Designing a nanobody against the cyanophage Pam3 plug protein gp18

A phenylalanine sits on a strand of the target, a cyanophage baseplate Pam3 plug gp18 domain-containing protein, in a site that mixes hydrophobic, polar and charged side chains. The binder is a nanobody. All structures and outcomes here are computed rather than measured, and real binding may differ.

Target sequence: MQEIPLNNGASNSHQTFTVKLGDNVLDFALDYISYTDKPAWTMTVSQDGINYITGAMLVPNAEVSKAYRAGLGRFFFVGDEVTIDNLGVDNHLLWVPE

Starting nanobody: DVQLVESGGGLVQAGGSLRLSCAASGFIGSILEEYWGRQAPGKGREWVSDISGKDGTTYYASSVKGRFTISRDNAKNTLYLQMNNLKPEDTALYYCVKIGLGEDGSGVFVWGQGTQVTVSS

Numbering runs sequentially along each chain, without an antibody scheme. That phenylalanine is target Phe76, and binder Leu32 and Ile99 rest against it. All three binding loops, CDR1, CDR2 and CDR3, reach the target, as do framework residues Arg45 and Trp111. Each variant is made from, and compared with, the current lead, initially this starting design.

Which label fits the prediction for G107D: beneficial, detrimental or neutral?

Result: Detrimental. Binder Gly107, in CDR3, hydrogen-bonds through its backbone to target Glu63. With aspartate there, the nanobody cannot be placed reliably. An acid beside Glu63 may be repelled, or the loop may need glycine's flexibility.

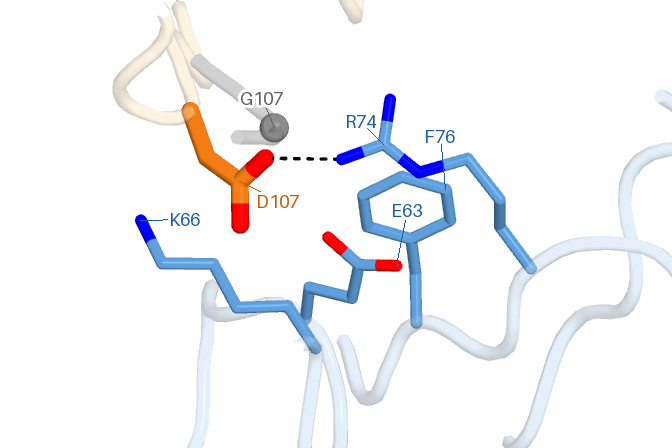
G107D is shown with the old side chain in gray, the new one in orange, and target Glu63, Lys66, Arg74 and Phe76 in blue. These views use one predicted model apiece and draw its polar contacts as dashes; some don't hold up in repeat predictions, and the text doesn't count them.

Would I99Y be worth keeping for binding purposes?

Result: No, predicted binding declines. Binder Ile99 in CDR3 lies against target Phe76, whereas the tyrosine variant finds no dependable position. The larger ring probably crowds this hydrophobic contact.

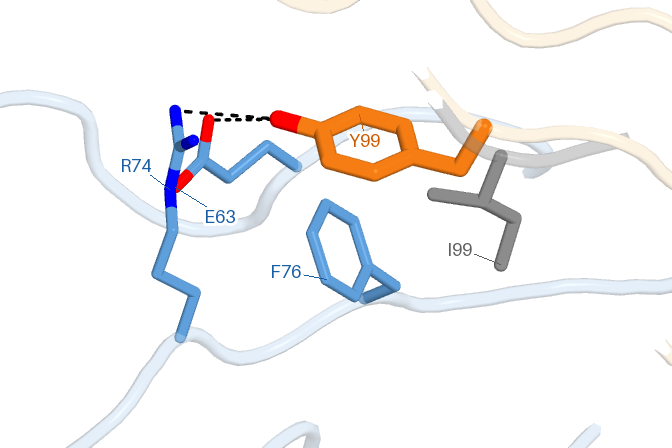
I99Y is shown with target Glu63, Arg74 and Phe76.

Does L101E+S106D+V108F reduce binding to the target?

Result: No, it increases predicted binding, and this variant becomes the current lead. In CDR3, Leu101 only grazes target Arg74, while Glu101 forms a salt bridge with it. Binder Ser106 brushes target Glu63, Lys66 and Arg74, while Asp106 pairs with Lys66. Position 108 makes no lasting contact before or after. Matching acids to these basic residues is the likely benefit, though this variant cannot apportion the credit.

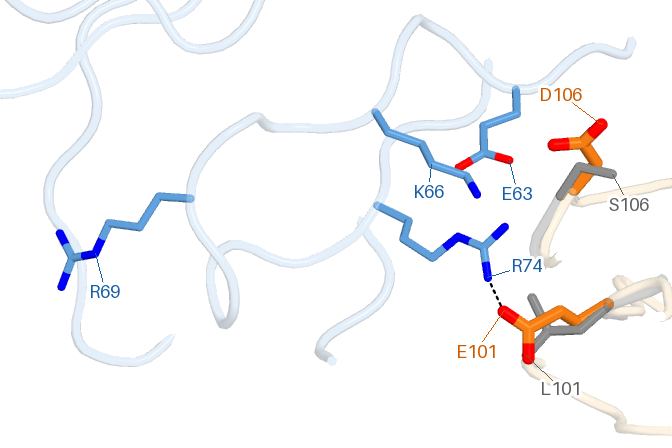
S106D and L101E appear with target Glu63, Lys66, Arg69 and Arg74.

Is E101L deleterious to binding?

Result: Yes, strongly so in the prediction. Restoring leucine removes the salt bridge to target Arg74 and leaves the complex without a trustworthy arrangement. Because only one residue changes, we can say that Glu101 matters to this lead, presumably through its charge.

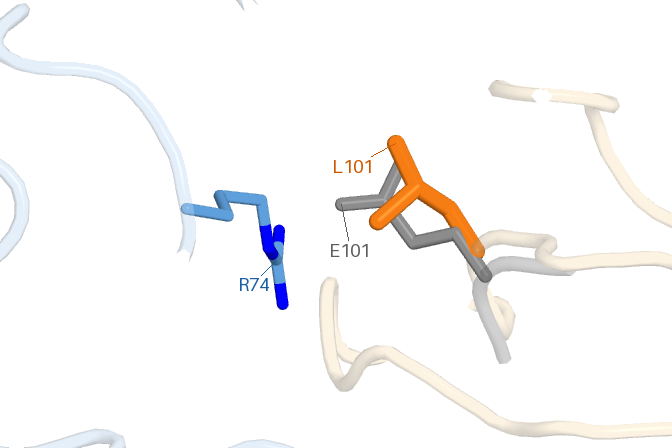
E101L is shown with target Arg74.

In which direction does F109A push binding?

Result: Upward, as modelled, and the variant becomes the current lead. Binder Phe109 in CDR3 lies against target Asn61, Ala62, Phe76 and Val78. Ala109 still touches Asn61 and adds a hydrogen bond between their backbones. Elsewhere, binder Tyr35 now meets target Leu94, while binder Arg45 gains a backbone-to-backbone hydrogen bond with target Val89 and contact with Asp90. Removing the ring seems to let the wider surface settle closer.

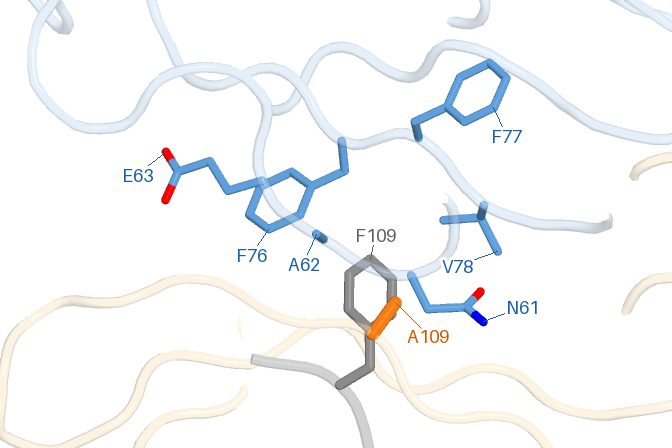
F109A appears with target Asn61, Ala62, Glu63, Phe76, Phe77 and Val78.

Does E101D+D106E improve binding?

Result: No, it is predicted to be roughly neutral, so the lead stands. The shorter Asp101 keeps the salt bridge to target Arg74 but sits near the like charge of target Glu63. The longer Glu106 loses the pairing with target Lys66, suggesting that this bridge is dispensable here.

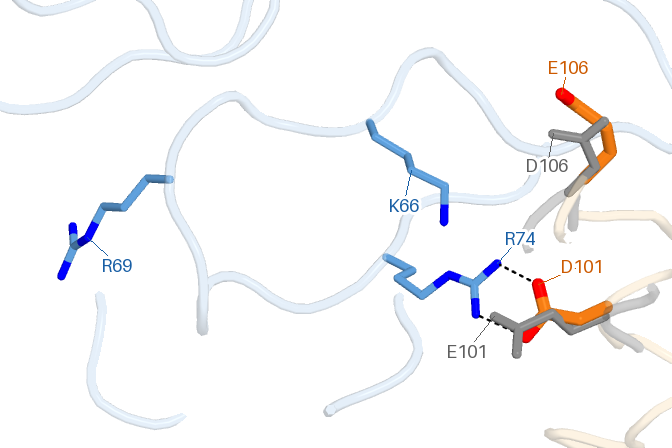
E101D and D106E are shown with target Lys66, Arg69 and Arg74.

Is E33L+A109D beneficial, detrimental or neutral?

Result: Highly detrimental to predicted binding. In the lead, CDR1 Glu33 rests on target Met1 and Val96, and binder Ala109 fits against target Asn61. The variant has no reliable placement. A charge in the close fit at 109 could be costly, but leucine at 33 may share the blame.

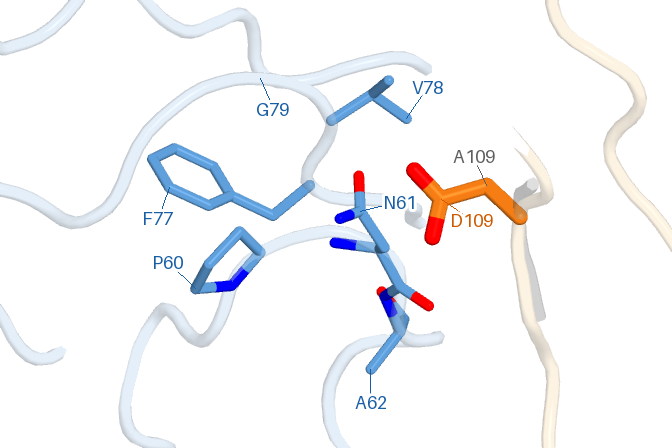
A109D, with the variant laid onto the earlier design's pose, appears with target Pro60, Asn61, Ala62, Phe77, Val78 and Gly79.

If L32E were adopted, would it be worth keeping?

Result: No, computed binding falls steeply. Leu32 in CDR1 covers part of target Phe76, whereas Glu32 forms a salt bridge with target Arg74 instead. A new ion pair apparently cannot repay the lost hydrophobic contact, perhaps because Arg74 already has a partner in binder Glu101.

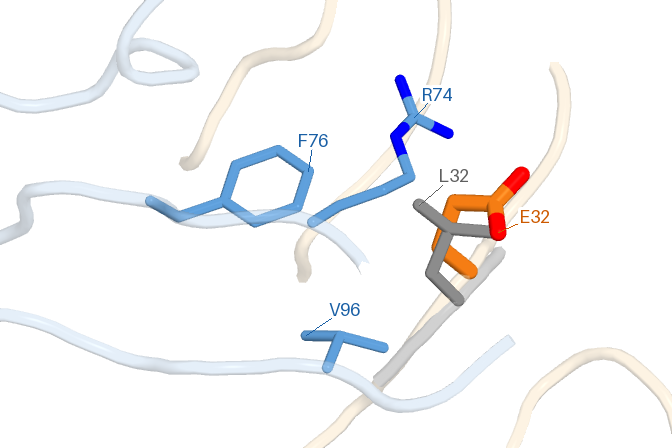
L32E is shown with target Arg74, Phe76 and Val96.

Does L32Q+D106W+A109Y reduce binding?

Result: Yes, it greatly reduces predicted binding. The replaced binder residues engage target Phe76, Lys66 and Asn61, respectively, and no convincing complex emerges without them. Polarity at 32 and bulk at 109 both fit earlier evidence as liabilities, but neither can be separated from the tryptophan at 106.

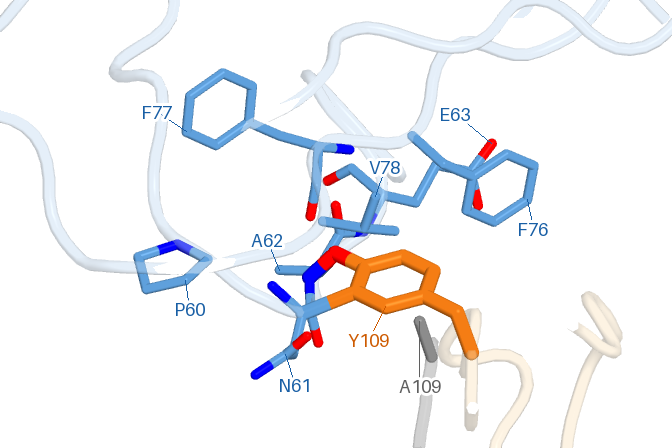
A109Y appears with target Pro60, Asn61, Ala62, Glu63, Phe76, Phe77 and Val78.

Is G29F+Y59D deleterious to binding?

Result: No, it is predicted to be advantageous, and both substitutions join the current lead. Position 29 in CDR1 has no stable target contact as glycine or phenylalanine. In CDR2, Tyr59 skims target Met1, and Asp59 holds no contact. The contacts do not explain this gain.

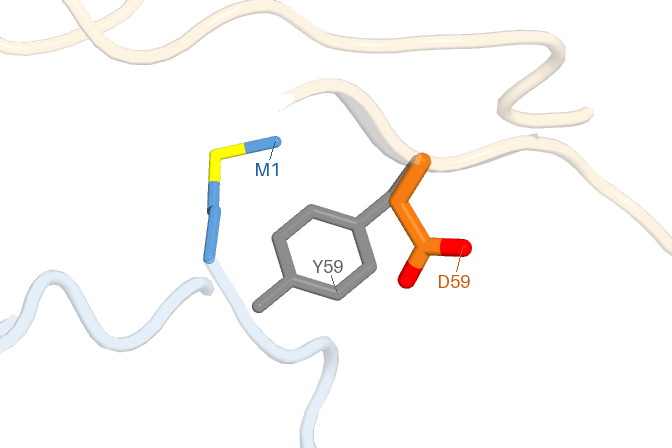
Y59D is shown with target Met1.

In which direction does E33L+G100P+E101L push binding?

Result: Far downward in the prediction, with no dependable placement. The binder gives up Glu33, which lies on target Met1 and Val96, and Glu101, which pairs with target Arg74. Proline may also constrain CDR3 where Gly100 lightly touches target Phe76. E101L was damaging alone and may suffice to explain the drop.

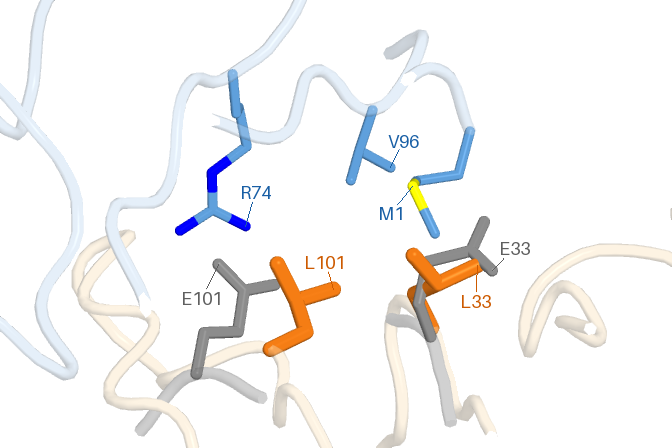
E33L and E101L appear with target Met1, Arg74 and Val96.

Does E101L+A109F improve binding?

Result: No, it makes modelled binding much worse. Leu101 scarcely reaches target Arg74, and Phe109 lies on target Asn61, Ala62 and Val78 without alanine's backbone hydrogen bond. Binder Arg45 and Val97 lose their packing against target Asp90 and Val78, respectively, and binder Gly105 loses its hydrogen bond to target Lys66. Both reversions probably contribute, given their single-substitution results.

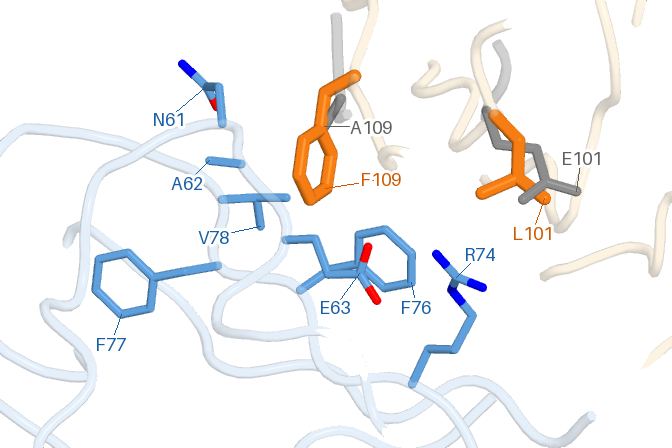
A109F and E101L are shown with target Asn61, Ala62, Glu63, Arg74, Phe76, Phe77 and Val78.

Which label suits D50E+I99V: beneficial, detrimental or neutral?

Result: Detrimental, as computed. In CDR2, Asp50 rests against target Met1, while Glu50 hydrogen-bonds to its backbone. Val99, though smaller than isoleucine, still meets target Phe76. Binder Arg45 shifts, losing its salt bridge to target Asp80, its backbone pairing with Val89 and its contact with Asp90. It instead pairs with target Glu3 and hydrogen-bonds to the backbones of Gly88 and Val89. Even conservative substitutions can rearrange contacts elsewhere, and this exchange may be a poor one.

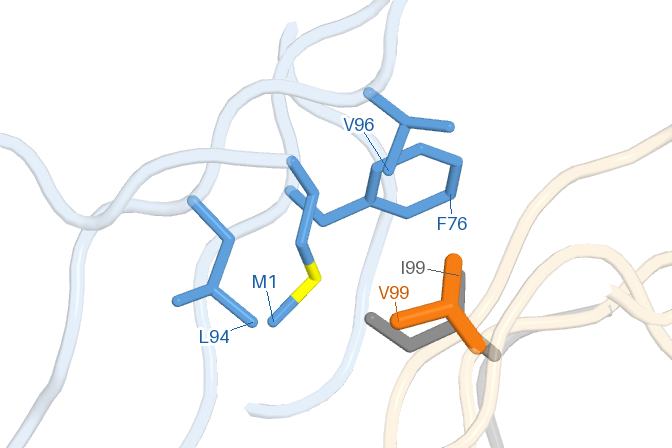
I99V appears with target Met1, Phe76, Leu94 and Val96.

Would E33A+E101D be worth keeping?

Result: No, predicted binding declines. Ala33 loses target Val96 and hardly reaches Met1. Asp101 again bridges to target Arg74 while approaching the negative Glu63. Binder Leu32 and Ala109 gain contact with target Arg74 and Val78, respectively, but binder Gly105 loses its hydrogen bond to Arg74. Since Asp101 was tolerated in another pairing, lost packing at 33 is the likelier cause, though unproven.

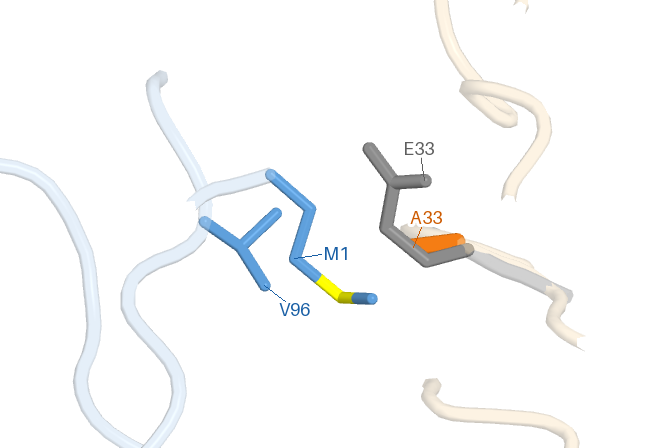
E33A is shown with target Met1 and Val96.

Does E103P reduce binding?

Result: No, predicted binding holds, and the lead is unchanged. Neither glutamate nor proline at this CDR3 position keeps contact with the target, which may be why the exchange is tolerated.

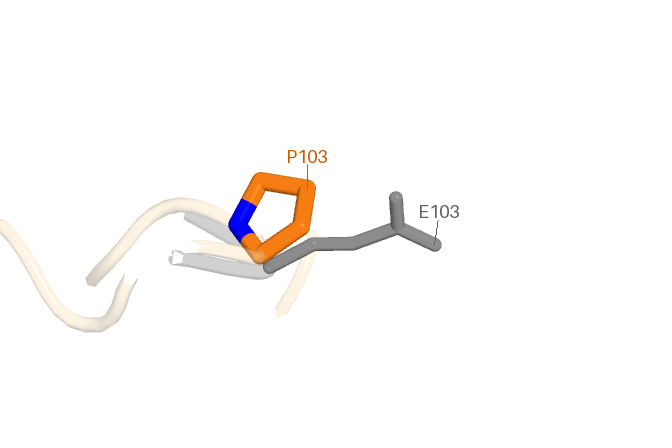
E103P is shown with no target residue close enough to draw.

Is L32P+F108Y deleterious to binding?

Result: Yes, severely so in the prediction, and the binder's placement becomes uncertain. In the lead, Leu32 sits on target Phe76, while binder Phe108 only brushes target Asn61, Ala62 and Phe76. Proline could both remove packing and distort CDR1, although the added hydroxyl at 108 cannot be cleared of blame.

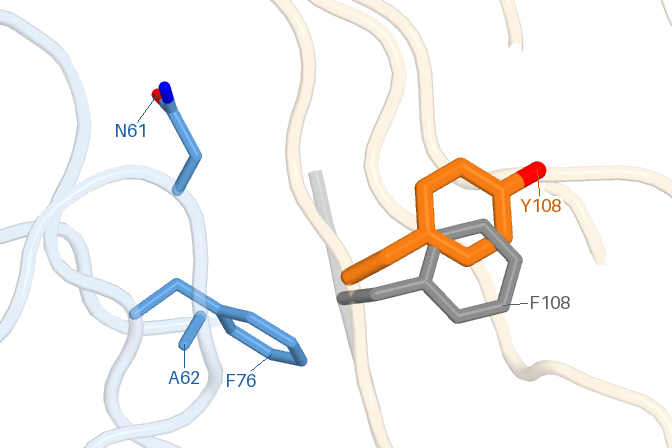
F108Y appears with target Asn61, Ala62 and Phe76.

The best design overall carries G29F+Y59D+L101E+S106D+V108F+F109A. It is predicted to bind far better than the start, with moderate confidence in the modelled interface.

Final nanobody: DVQLVESGGGLVQAGGSLRLSCAASGFIFSILEEYWGRQAPGKGREWVSDISGKDGTTDYASSVKGRFTISRDNAKNTLYLQMNNLKPEDTALYYCVKIGEGEDGDGFAVWGQGTQVTVSS

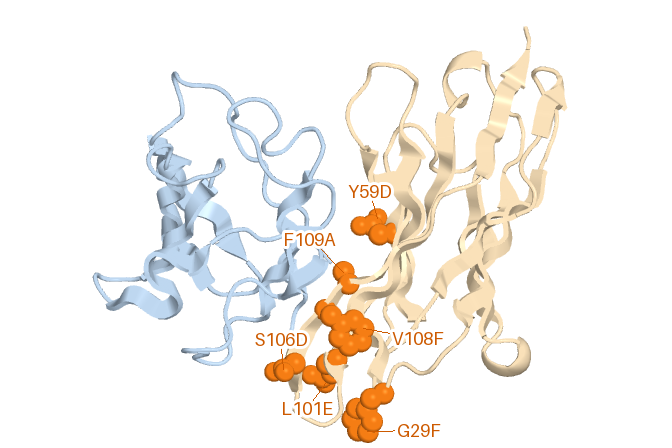
The whole final complex is shown with the target in pale blue, the binder in pale orange and the side chains that differ from the start as orange spheres.

What, then, does this target want from a binder? The predictions favor aliphatic side chains against target Phe76, supplied by binder Leu32 and Ile99, and an acid at binder 101 facing target Arg74. Binder Asp106 complements target Lys66, though that pairing appears less important. They also favor small residues where backbones meet: binder Gly107 beside target Glu63, and Ala109 beside target Asn61. Around this core, binder Glu33, Tyr35 and Asp50 gather on target Met1, and framework Arg45 pairs with target Asp80. Binder Phe29 and Asp59 are favored together, for no evident reason.

The predictions argue against a charge at binder 32, an acid at 107, leucine at 101, and aromatic bulk at 99 or 109. A new salt bridge or a larger side chain is best judged by what it displaces across the whole interface.